Side-chain swaps in a nanobody modelled against a Flavobacterium DUF3347 protein

The nanobody covered a helical surface on a DUF3347 domain-containing protein from Flavobacterium. Methionines, other hydrophobic residues and exposed glycines filled the middle of this surface, and an acidic stretch ran along one end. All structures and outcomes described here came from model predictions, not from experiments.

Target: MKKLLFVFVLSLFCLNAKSQDILDVLTKEVCSCVNEKKEALKSSAAEQMQMQLGLCIVSSYSNHEKEVTAKYGDIMETEGAMEKLGSDVGMKMVGICPDLLMMFADMDAAEAEAEESPVLTMEGKIVEIKSEQFLTVIVKDNSGRNHTLLLLTFFEDSNLLIENKLKKNDKVSVQYWEQEFYDPKAKDFRYYKGIQGIKKI

Starting nanobody: QVQLQESGGGLVQAGGSLRLSCAVSGIISSDLQHYWYRQAPGKQRELVAIIVQGDGTLYADSAKGRFTISRDNTKNTVYLQMDNLKPEDTAVYYCNARKGFTKYWGQGTQVTVSS

Folding the sequences together gives this model.
């Protein structure tokens, strides 16, 4: 009687312990969810990829809410729980769906390239070159709009500006970046353009 | 704040070896997934290797059998050992780390393999 009852209780603990490998279950479901969407994800903008992965994780969580809450807390209410769940799923993907993990890594690289390099190009005529705290070039583009561009960083042809080799009415092609900065005089955030390259055309 | 600093790049003869380092500060490396990428001139940035928490690893086909990613937790540093280097391995190599949905990038280190 005692030995039979003890064995039965141990069997129940073993079943419960085996079923508590919830992270493997979640990761398999996330891998399946992502795999169903992978061709659409490849053709989508890179910024949509993280949203779809997050939706797959939330969908899997909702199928196993009790067990996940027991392990991580309520992932919507507990600070850091979603981040830890995402990290743990990513760790398990190495063994469960390595090709999908590699796909995400490639998409992250493509996103970083796009964010690092919004270098824009304009063609136009120099209207004015001002030398104040920063060297400033005003260029009128082919549509007649004036653009204020700042020399803030070194680039290969920056000597054309530093050594005064460009002048009013010169036709130029300018490579530039845009970024929003707080302007204390305007008491507002404004976009500024920094020169990354310039050539006479 | 969190910083990743690559080092160990340089000029090497074909058939030679280099070890790249990614020193991590502001966060514990063992809590992160770490990645090495590379970008050759005029090419897209491509994955080279991954090391996850618990030290599971993955390699791109171009790296298998020649490159080894590893981690030293006592130095909070991730490595890329590159052996039998070829001119086509010439690129800027980037360290990256991920904790959940948060990503960190290093500045890159140049590797040049001469024939």
């Amino acid at each position: 009687m005692k030995k039979l009852l003890f064995v039965f209780v141990l069997s129940l603990f073993c079943l419960n312990a085996k079923s508590q490998d919830i992270l493997d279950v979640l990761t398999k479901e996330v891998c399946s969810c992502v795999n169903e969407k992978k061709e659409a994800l490849k053709s989508s903008a890179a910024e949509q990829m993280q949203m779809q992965l997050g939706l797959c994780i939330v969908s899997s969580y909702s199928n196993h809410e009790k067990e996940v809450t027991a392990k991580y807390g309520d992932i919507m209410e507990t600070e850091g729980a979603m981040e830890k769940l995402g990290s743990d799923v990513g760790m398990k993907m190495v063994g469960i769906c390595p090709d999908l993990l590699m796909m995400f890594a490639d998409m992250d690289a493509a996103e970083a390239e796009a964010e690092e390099s919004p270098v824009l190009t304009m063609e136009g005529k120099i209207v004015e070159i001002k030398s104040e705290q920063f060297l400033t070039v005003i260029v009128k583009d082919n549509s007649g709009r004036n653009h204020t561009l700042l020399l803030l960083t070194f680039f290969e042809d920056s000597n054309l500006l530093i050594e005064n080799k460009l002048k009013k009415n010169d036709k130029v092609s300018v490579q530039y970046w845009e970024q929003e900065f707080y302007d204390p005089k305007a008491k507002d955030f404004r976009y500024y353009k920094g020169i990354q390259g310039i050539k006479k055309i | 704040q969190v910083q990743l600093q690559e080092s160990g790049g340089g000029l090497v003869q074909a058939g030679g070896s280099l070890r790249l380092s990614c020193a991590v500060s502001g966060i514990i490396s063992s809590d992160l997934q770490h990645y090495w990428y590379r970008q050759a001139p005029g090419k897209q940035r491509e994955l080279v290797a991954i090391i996850v928490q618990g030290d599971g690893t993955l390699y791109a086909d171009s790296a298998k059998g020649r490159f080894t990613i590893s981690r030293d937790n006592t130095k909070n540093t991730v490595y890329l050992q590159m052996d039998n280097l070829k001119p086509e391995d010439t690129a800027v190599y980037y360290c990256n780390a991920r904790k959940g949905f948060t990503k960190y990038w290093g500045q890159g280190t140049q590797v040049t393999v001469s024939s």

Residues were numbered sequentially along each chain, without an antibody numbering scheme. Initially, the binder's CDR1 and CDR2 lay over target G90 to A105, its CDR3 reached target Q50, L53, E83, D108 and E111, and its framework covered target M102 to E116. Each trial was compared with the parent, the best design up to that point.

In trial 1, our calculations indicated that I50L+F101I disfavored complex formation. In CDR2, I50 had rested against target L101, whereas leucine made no lasting contact. In CDR3, F101 had covered target Q50 and L53, but the smaller isoleucine only grazed Q50. Binder Q33 also lost its hydrogen bond to the backbone of target G90. Both swaps apparently gave up packing, and the parent was kept.

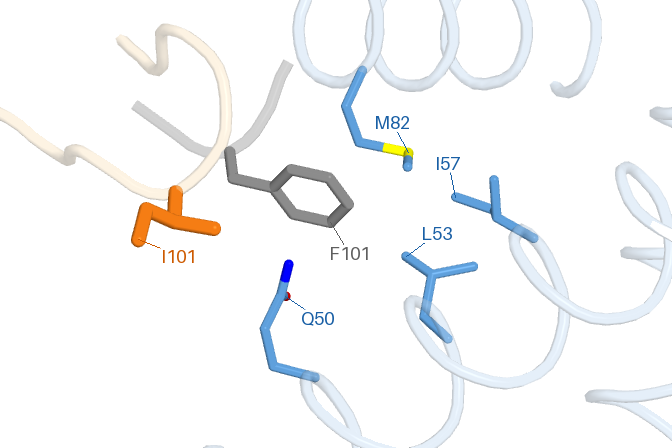
F101I near target Q50, L53, I57 and M82, with the old side chain gray, the new one orange and target residues blue. Each close-up shows one of several predicted models, with close polar atoms joined by dashes; some don't hold up in repeat predictions, and the text doesn't count them.

In trial 2, L58F+R98V yielded a much looser predicted binder and was dropped. L58 in CDR2 had touched target V94 and P98, and R98 in CDR3 had formed a salt bridge with target D108. The variant could not be placed reliably, so its contacts were unknown. Valine could not have kept the salt bridge, and phenylalanine may have been too bulky.

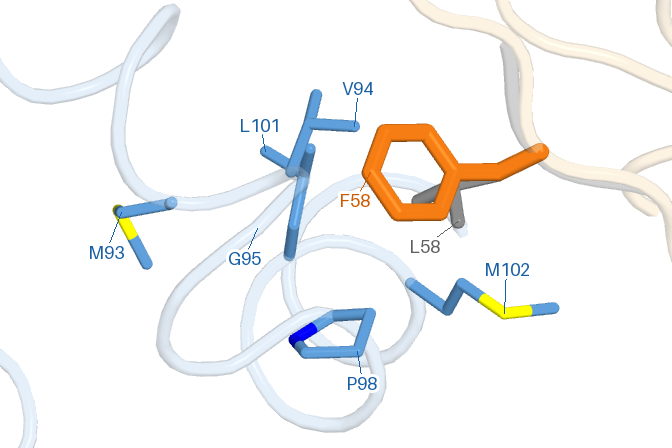
L58F, overlaid on the parent's pose, near target V94, P98, L101 and M102.

In trial 3, the computed binding call for I50W+Y59F, both in CDR2, was a large loss. I50 had met target L101, while Y59 had only brushed target M102. No dependable binding geometry emerged. Crowding by tryptophan was a plausible but unconfirmed cause, and the parent stayed.

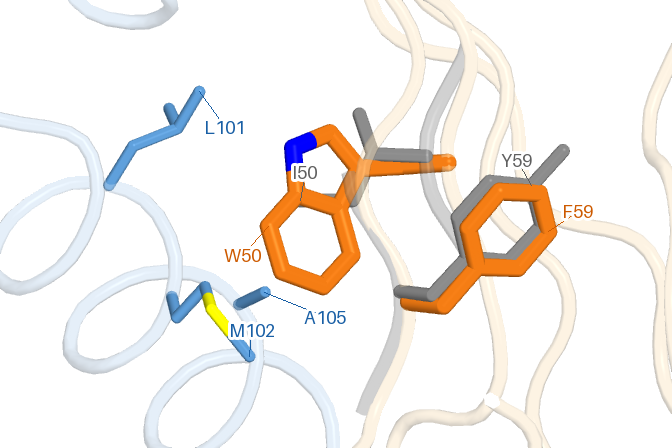
I50W+Y59F, overlaid on the parent's pose, near target L101, M102 and A105.

In trial 4, with G100H+F101L present in CDR3, the binder's hold was predicted to loosen sharply. Glycine had scarcely reached the target, whereas histidine lay against target E83 and hydrogen-bonded to its backbone. However, leucine lost the ring's packing with target Q50 and L53, and binder Q33 and I50 lost their contacts with target G90 and L101. These losses seemingly outweighed the new bond, and neither swap was kept.

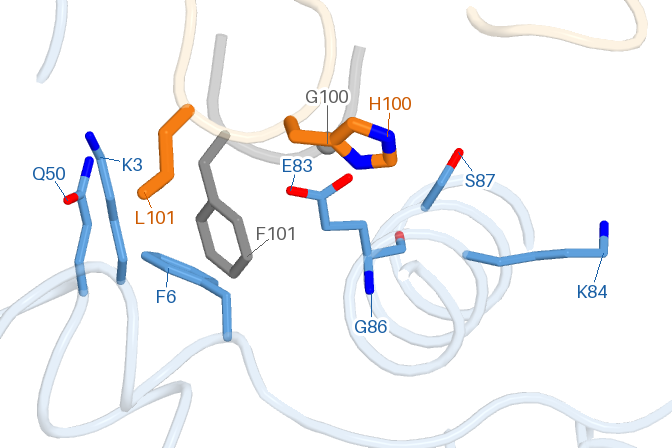
G100H+F101L near target Q50, E83, G86 and S87.

In trial 5, Y35L+F101D seemed to diminish predicted affinity greatly and was discarded. It removed the ring that CDR1 had set against target A105 and the one that CDR3 had set against target Q50 and L53. The variant had no trustworthy placement, although aspartate would be expected to suit a partly hydrophobic patch poorly.

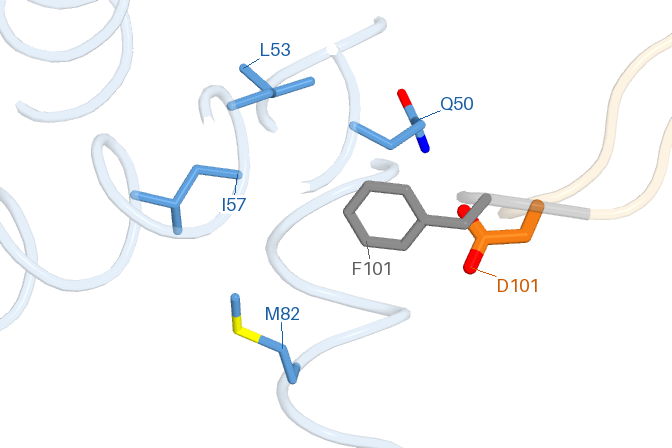
F101D near target Q50, L53, I57 and M82.

In trial 6, our calculations indicated that D55Y+G100F favored complex formation. D55 in CDR2 had made no stable contact, but tyrosine reached target M91, K92 and V94. In CDR3, phenylalanine settled against target G86 and S87, which glycine had only skimmed. Binder Q33, Q53 and K99 lost some packing, but the added rings probably buried enough surface to compensate. Both swaps entered the new parent.

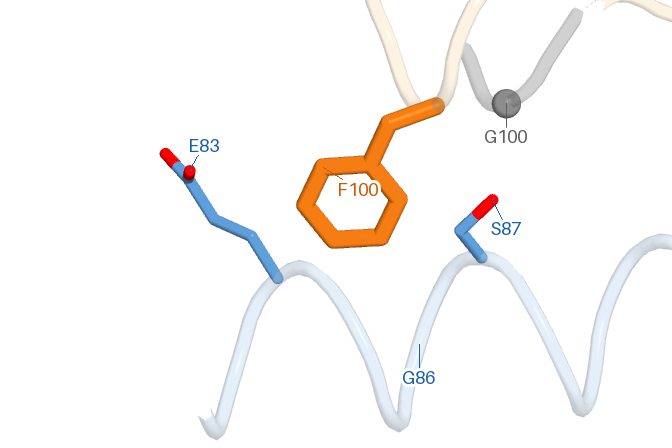
G100F near target E83, G86 and S87.

In trial 7, D31E+V52L yielded a looser modelled binder and was set aside. D31 in CDR1 had formed a salt bridge with target K84, despite lying near the like-charged target D88. The longer glutamate lost that bridge and only grazed target M91. In CDR2, leucine touched target M91 and V94 just as valine had, so the lost bridge was the more visible explanation.

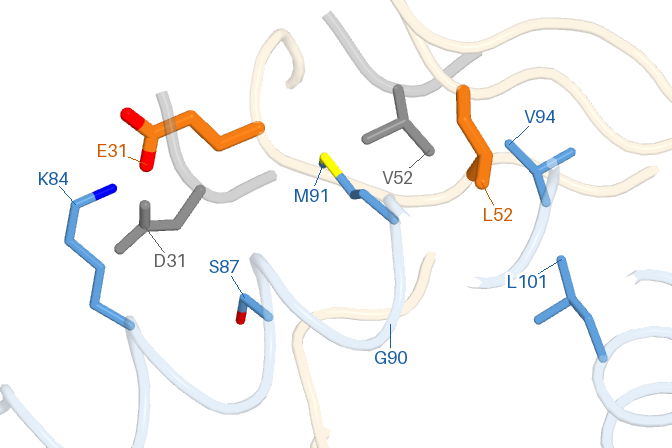
D31E+V52L near target K84, G90, M91 and V94.

In trial 8, the predicted binding call for Y35L+Y55P was a loss. Leucine hardly reached target A105, and proline kept none of the tyrosine's contacts with target M91, K92 and V94. Binder Q33 again lost its hydrogen bond to target G90. Although binder F100 gained target M82, removing the two rings likely cost more, and the parent remained.

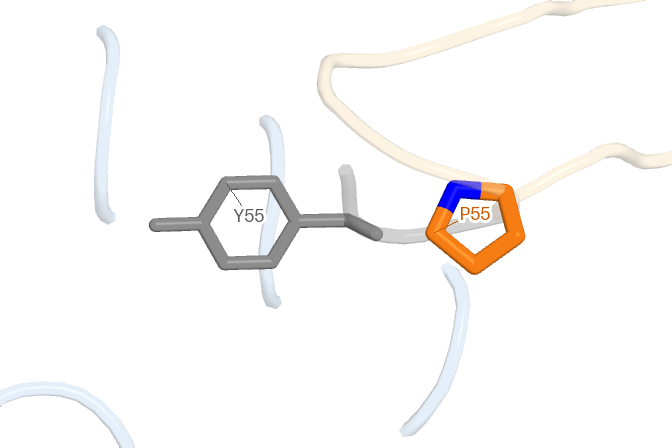
Y55P, with the parent overlaid on the new pose and no target residue close enough to draw.

In trial 9, the binder's hold was predicted to loosen greatly once I50M+F100H was present. Methionine preserved the contact with target L101. Histidine lost the packing with target G86 but hydrogen-bonded to target S87 and the backbone of target E83. The contacts did not explain so large a decline, though burying a polar ring may have been costly. Neither swap was retained.

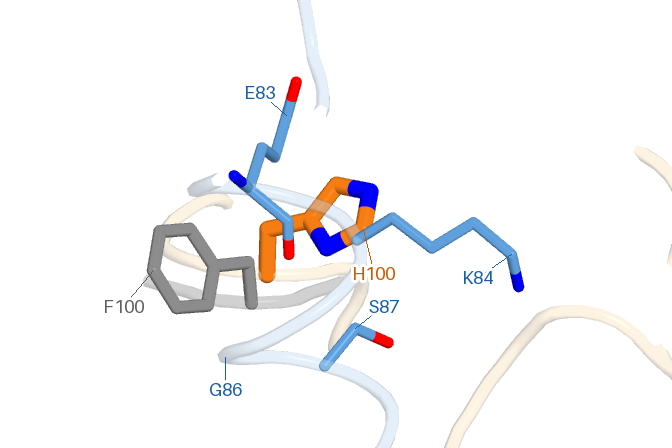
F100H near target E83, K84, G86 and S87.

In trial 10, Q33M+V52T seemed to enhance predicted affinity. In CDR1, methionine gave up the glutamine's hydrogen bond to target G90 and instead nestled among target G90, M91 and L101, a setting suited to a flexible nonpolar chain. In CDR2, threonine kept target M91 but lost V94. Binder K99 regained target E83, and the backbone of binder F100 hydrogen-bonded to target S87. The pair was carried forward, its separate contributions unresolved.

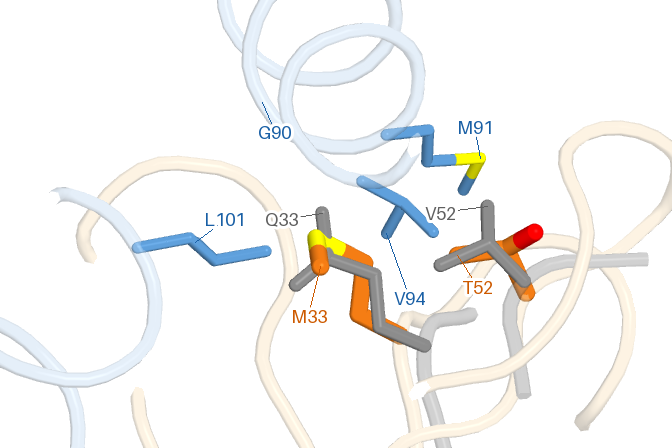
Q33M+V52T near target G90, M91, V94 and L101.

In trial 11, our calculations indicated that M33D+Y55T strongly disfavored complex formation. Aspartate lost the methionine's contacts with target G90, M91 and L101. Threonine lost those of the tyrosine, which by then touched target L23, M91 and K92. Short polar side chains apparently could not cover this largely nonpolar area, and the parent was kept.

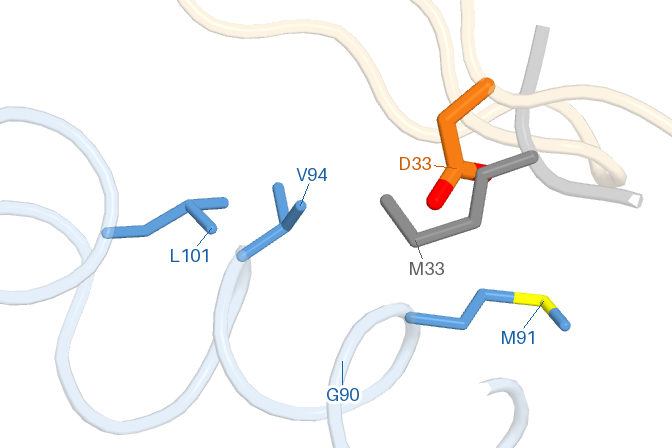
M33D near target G90, M91, V94 and L101.

In trial 12, T57I+T102S yielded a tighter predicted binder and became the parent. Before and after, binder position 57 in CDR2 only brushed target V94, and position 102 in CDR3 only brushed target E83. Nearby, however, the backbone of binder F100 hydrogen-bonded to target Q50, while binder F101 gained target M82 and a backbone hydrogen bond to target E83. Binder K103 lost its packing with target D108. The benefit may have been indirect, through a resettling of CDR3.

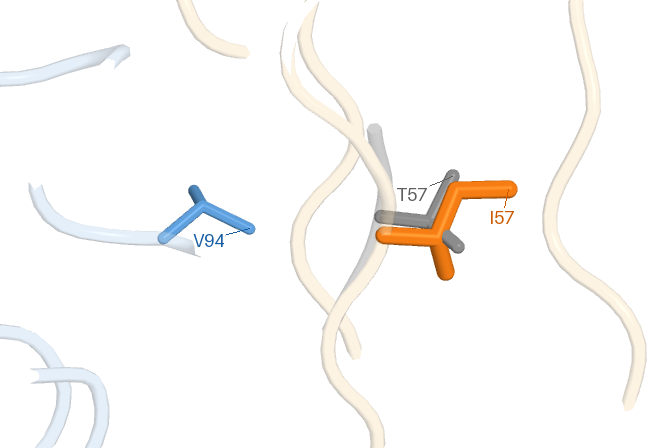
T57I near target V94.

In trial 13, the computed binding call for K99N+F101R, both in CDR3, was a loss. Asparagine gave up the lysine's contact with target E83 and scarcely reached target S87. Arginine formed a salt bridge with E83 but lost target M82 and the backbone hydrogen bond. The new charge pair apparently did not repay those losses, and the parent stayed.

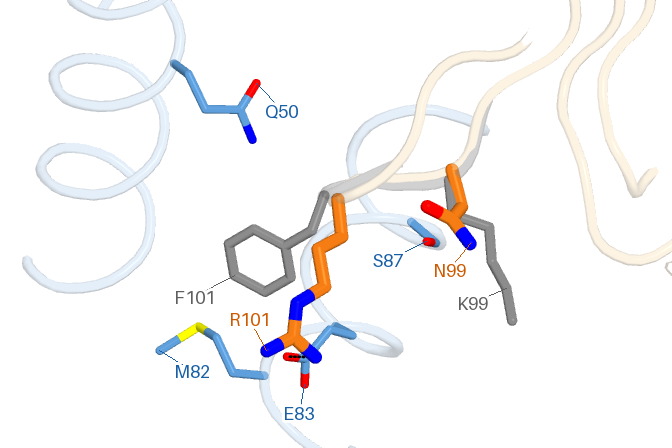
K99N+F101R near target Q50, M82, E83 and S87.

In trial 14, with Y55Q+F101N present, the binder's hold was expected to loosen sharply. Glutamine kept none of the contacts with target L23, M91 and K92. Asparagine left target M82 and E83 to hydrogen-bond with target Q50, and binder F100 lost target Q50 and L53. Amides seemed poor substitutes for these rings, and the variant was dropped.

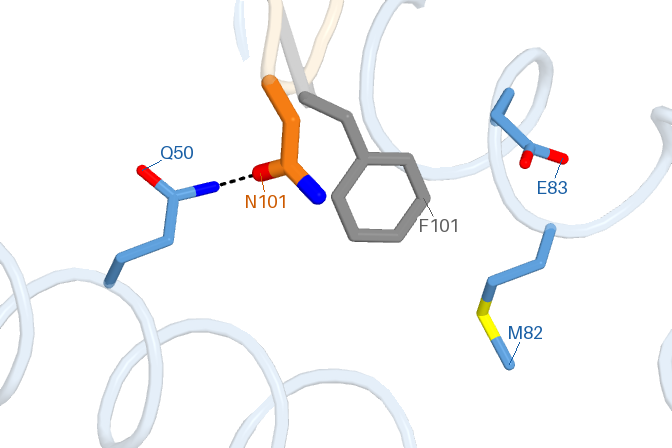
F101N near target Q50, M82 and E83.

In trial 15, Y35W+T52F seemed to diminish predicted affinity severely and was rejected. Y35 had rested against target A105, and T52 against target M91. The model found no reliable arrangement, so overcrowding by the larger side chains remained a conjecture.

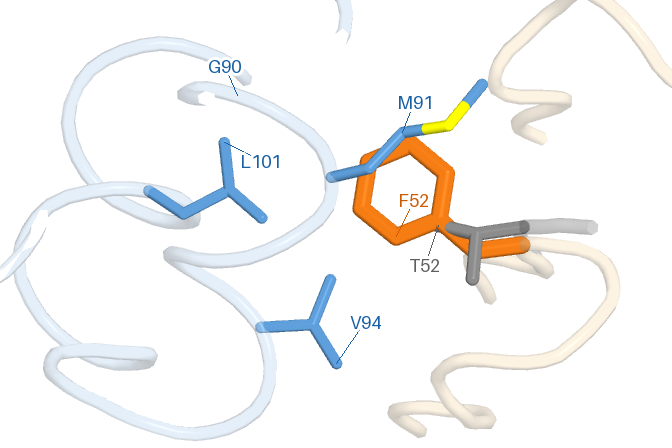
T52F near target G90, M91, V94 and L101.

The best design was that of trial 12, carrying Q33M+V52T+D55Y+T57I+G100F+T102S. It was predicted to bind far better than the starting nanobody, and its interface was modelled with confidence.

Final nanobody: QVQLQESGGGLVQAGGSLRLSCAVSGIISSDLMHYWYRQAPGKQRELVAIITQGYGILYADSAKGRFTISRDNTKNTVYLQMDNLKPEDTAVYYCNARKFFSKYWGQGTQVTVSS

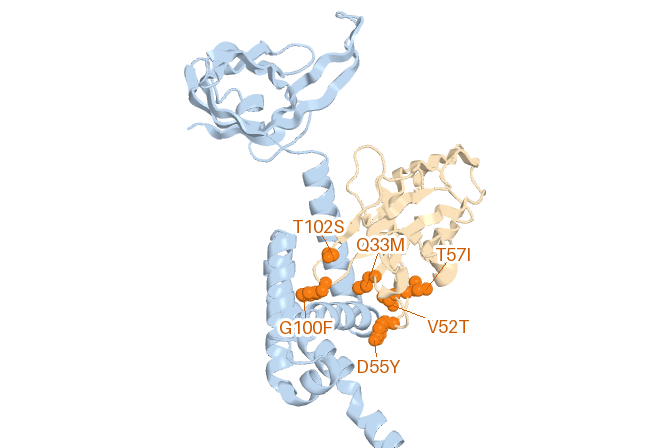
The final complex, with the target pale blue, the binder pale orange and side chains that differ from the start as orange spheres.

Overall, the predictions favored nonpolar coverage of the target's central helices, although paired swaps left individual preferences inferred. They favored methionine at binder position 33, against target G90, M91 and L101, and tyrosine at 55, against target L23, M91 and K92. They also favored phenylalanine at 100, reaching target L53, G54, I57, M82, E83 and G86, and at 101, beside target M82 and E83. Binder Y35, I50, L58 and a small residue at 52 completed this core.

At the acidic end, binder R98 and K103 paired with target D108, K103 also with E111, and R45 with E116. Binder Y37, Q39, L47 and W105 supplied further framework contacts, though among these supporting residues only R98 was varied. The predictions argued against added bulk at binder positions 35, 50, 52 and 58, against short polar residues at 33 and 55, and against trading the rings at 100 and 101 for aliphatic or polar side chains, even when new hydrogen bonds or a salt bridge formed.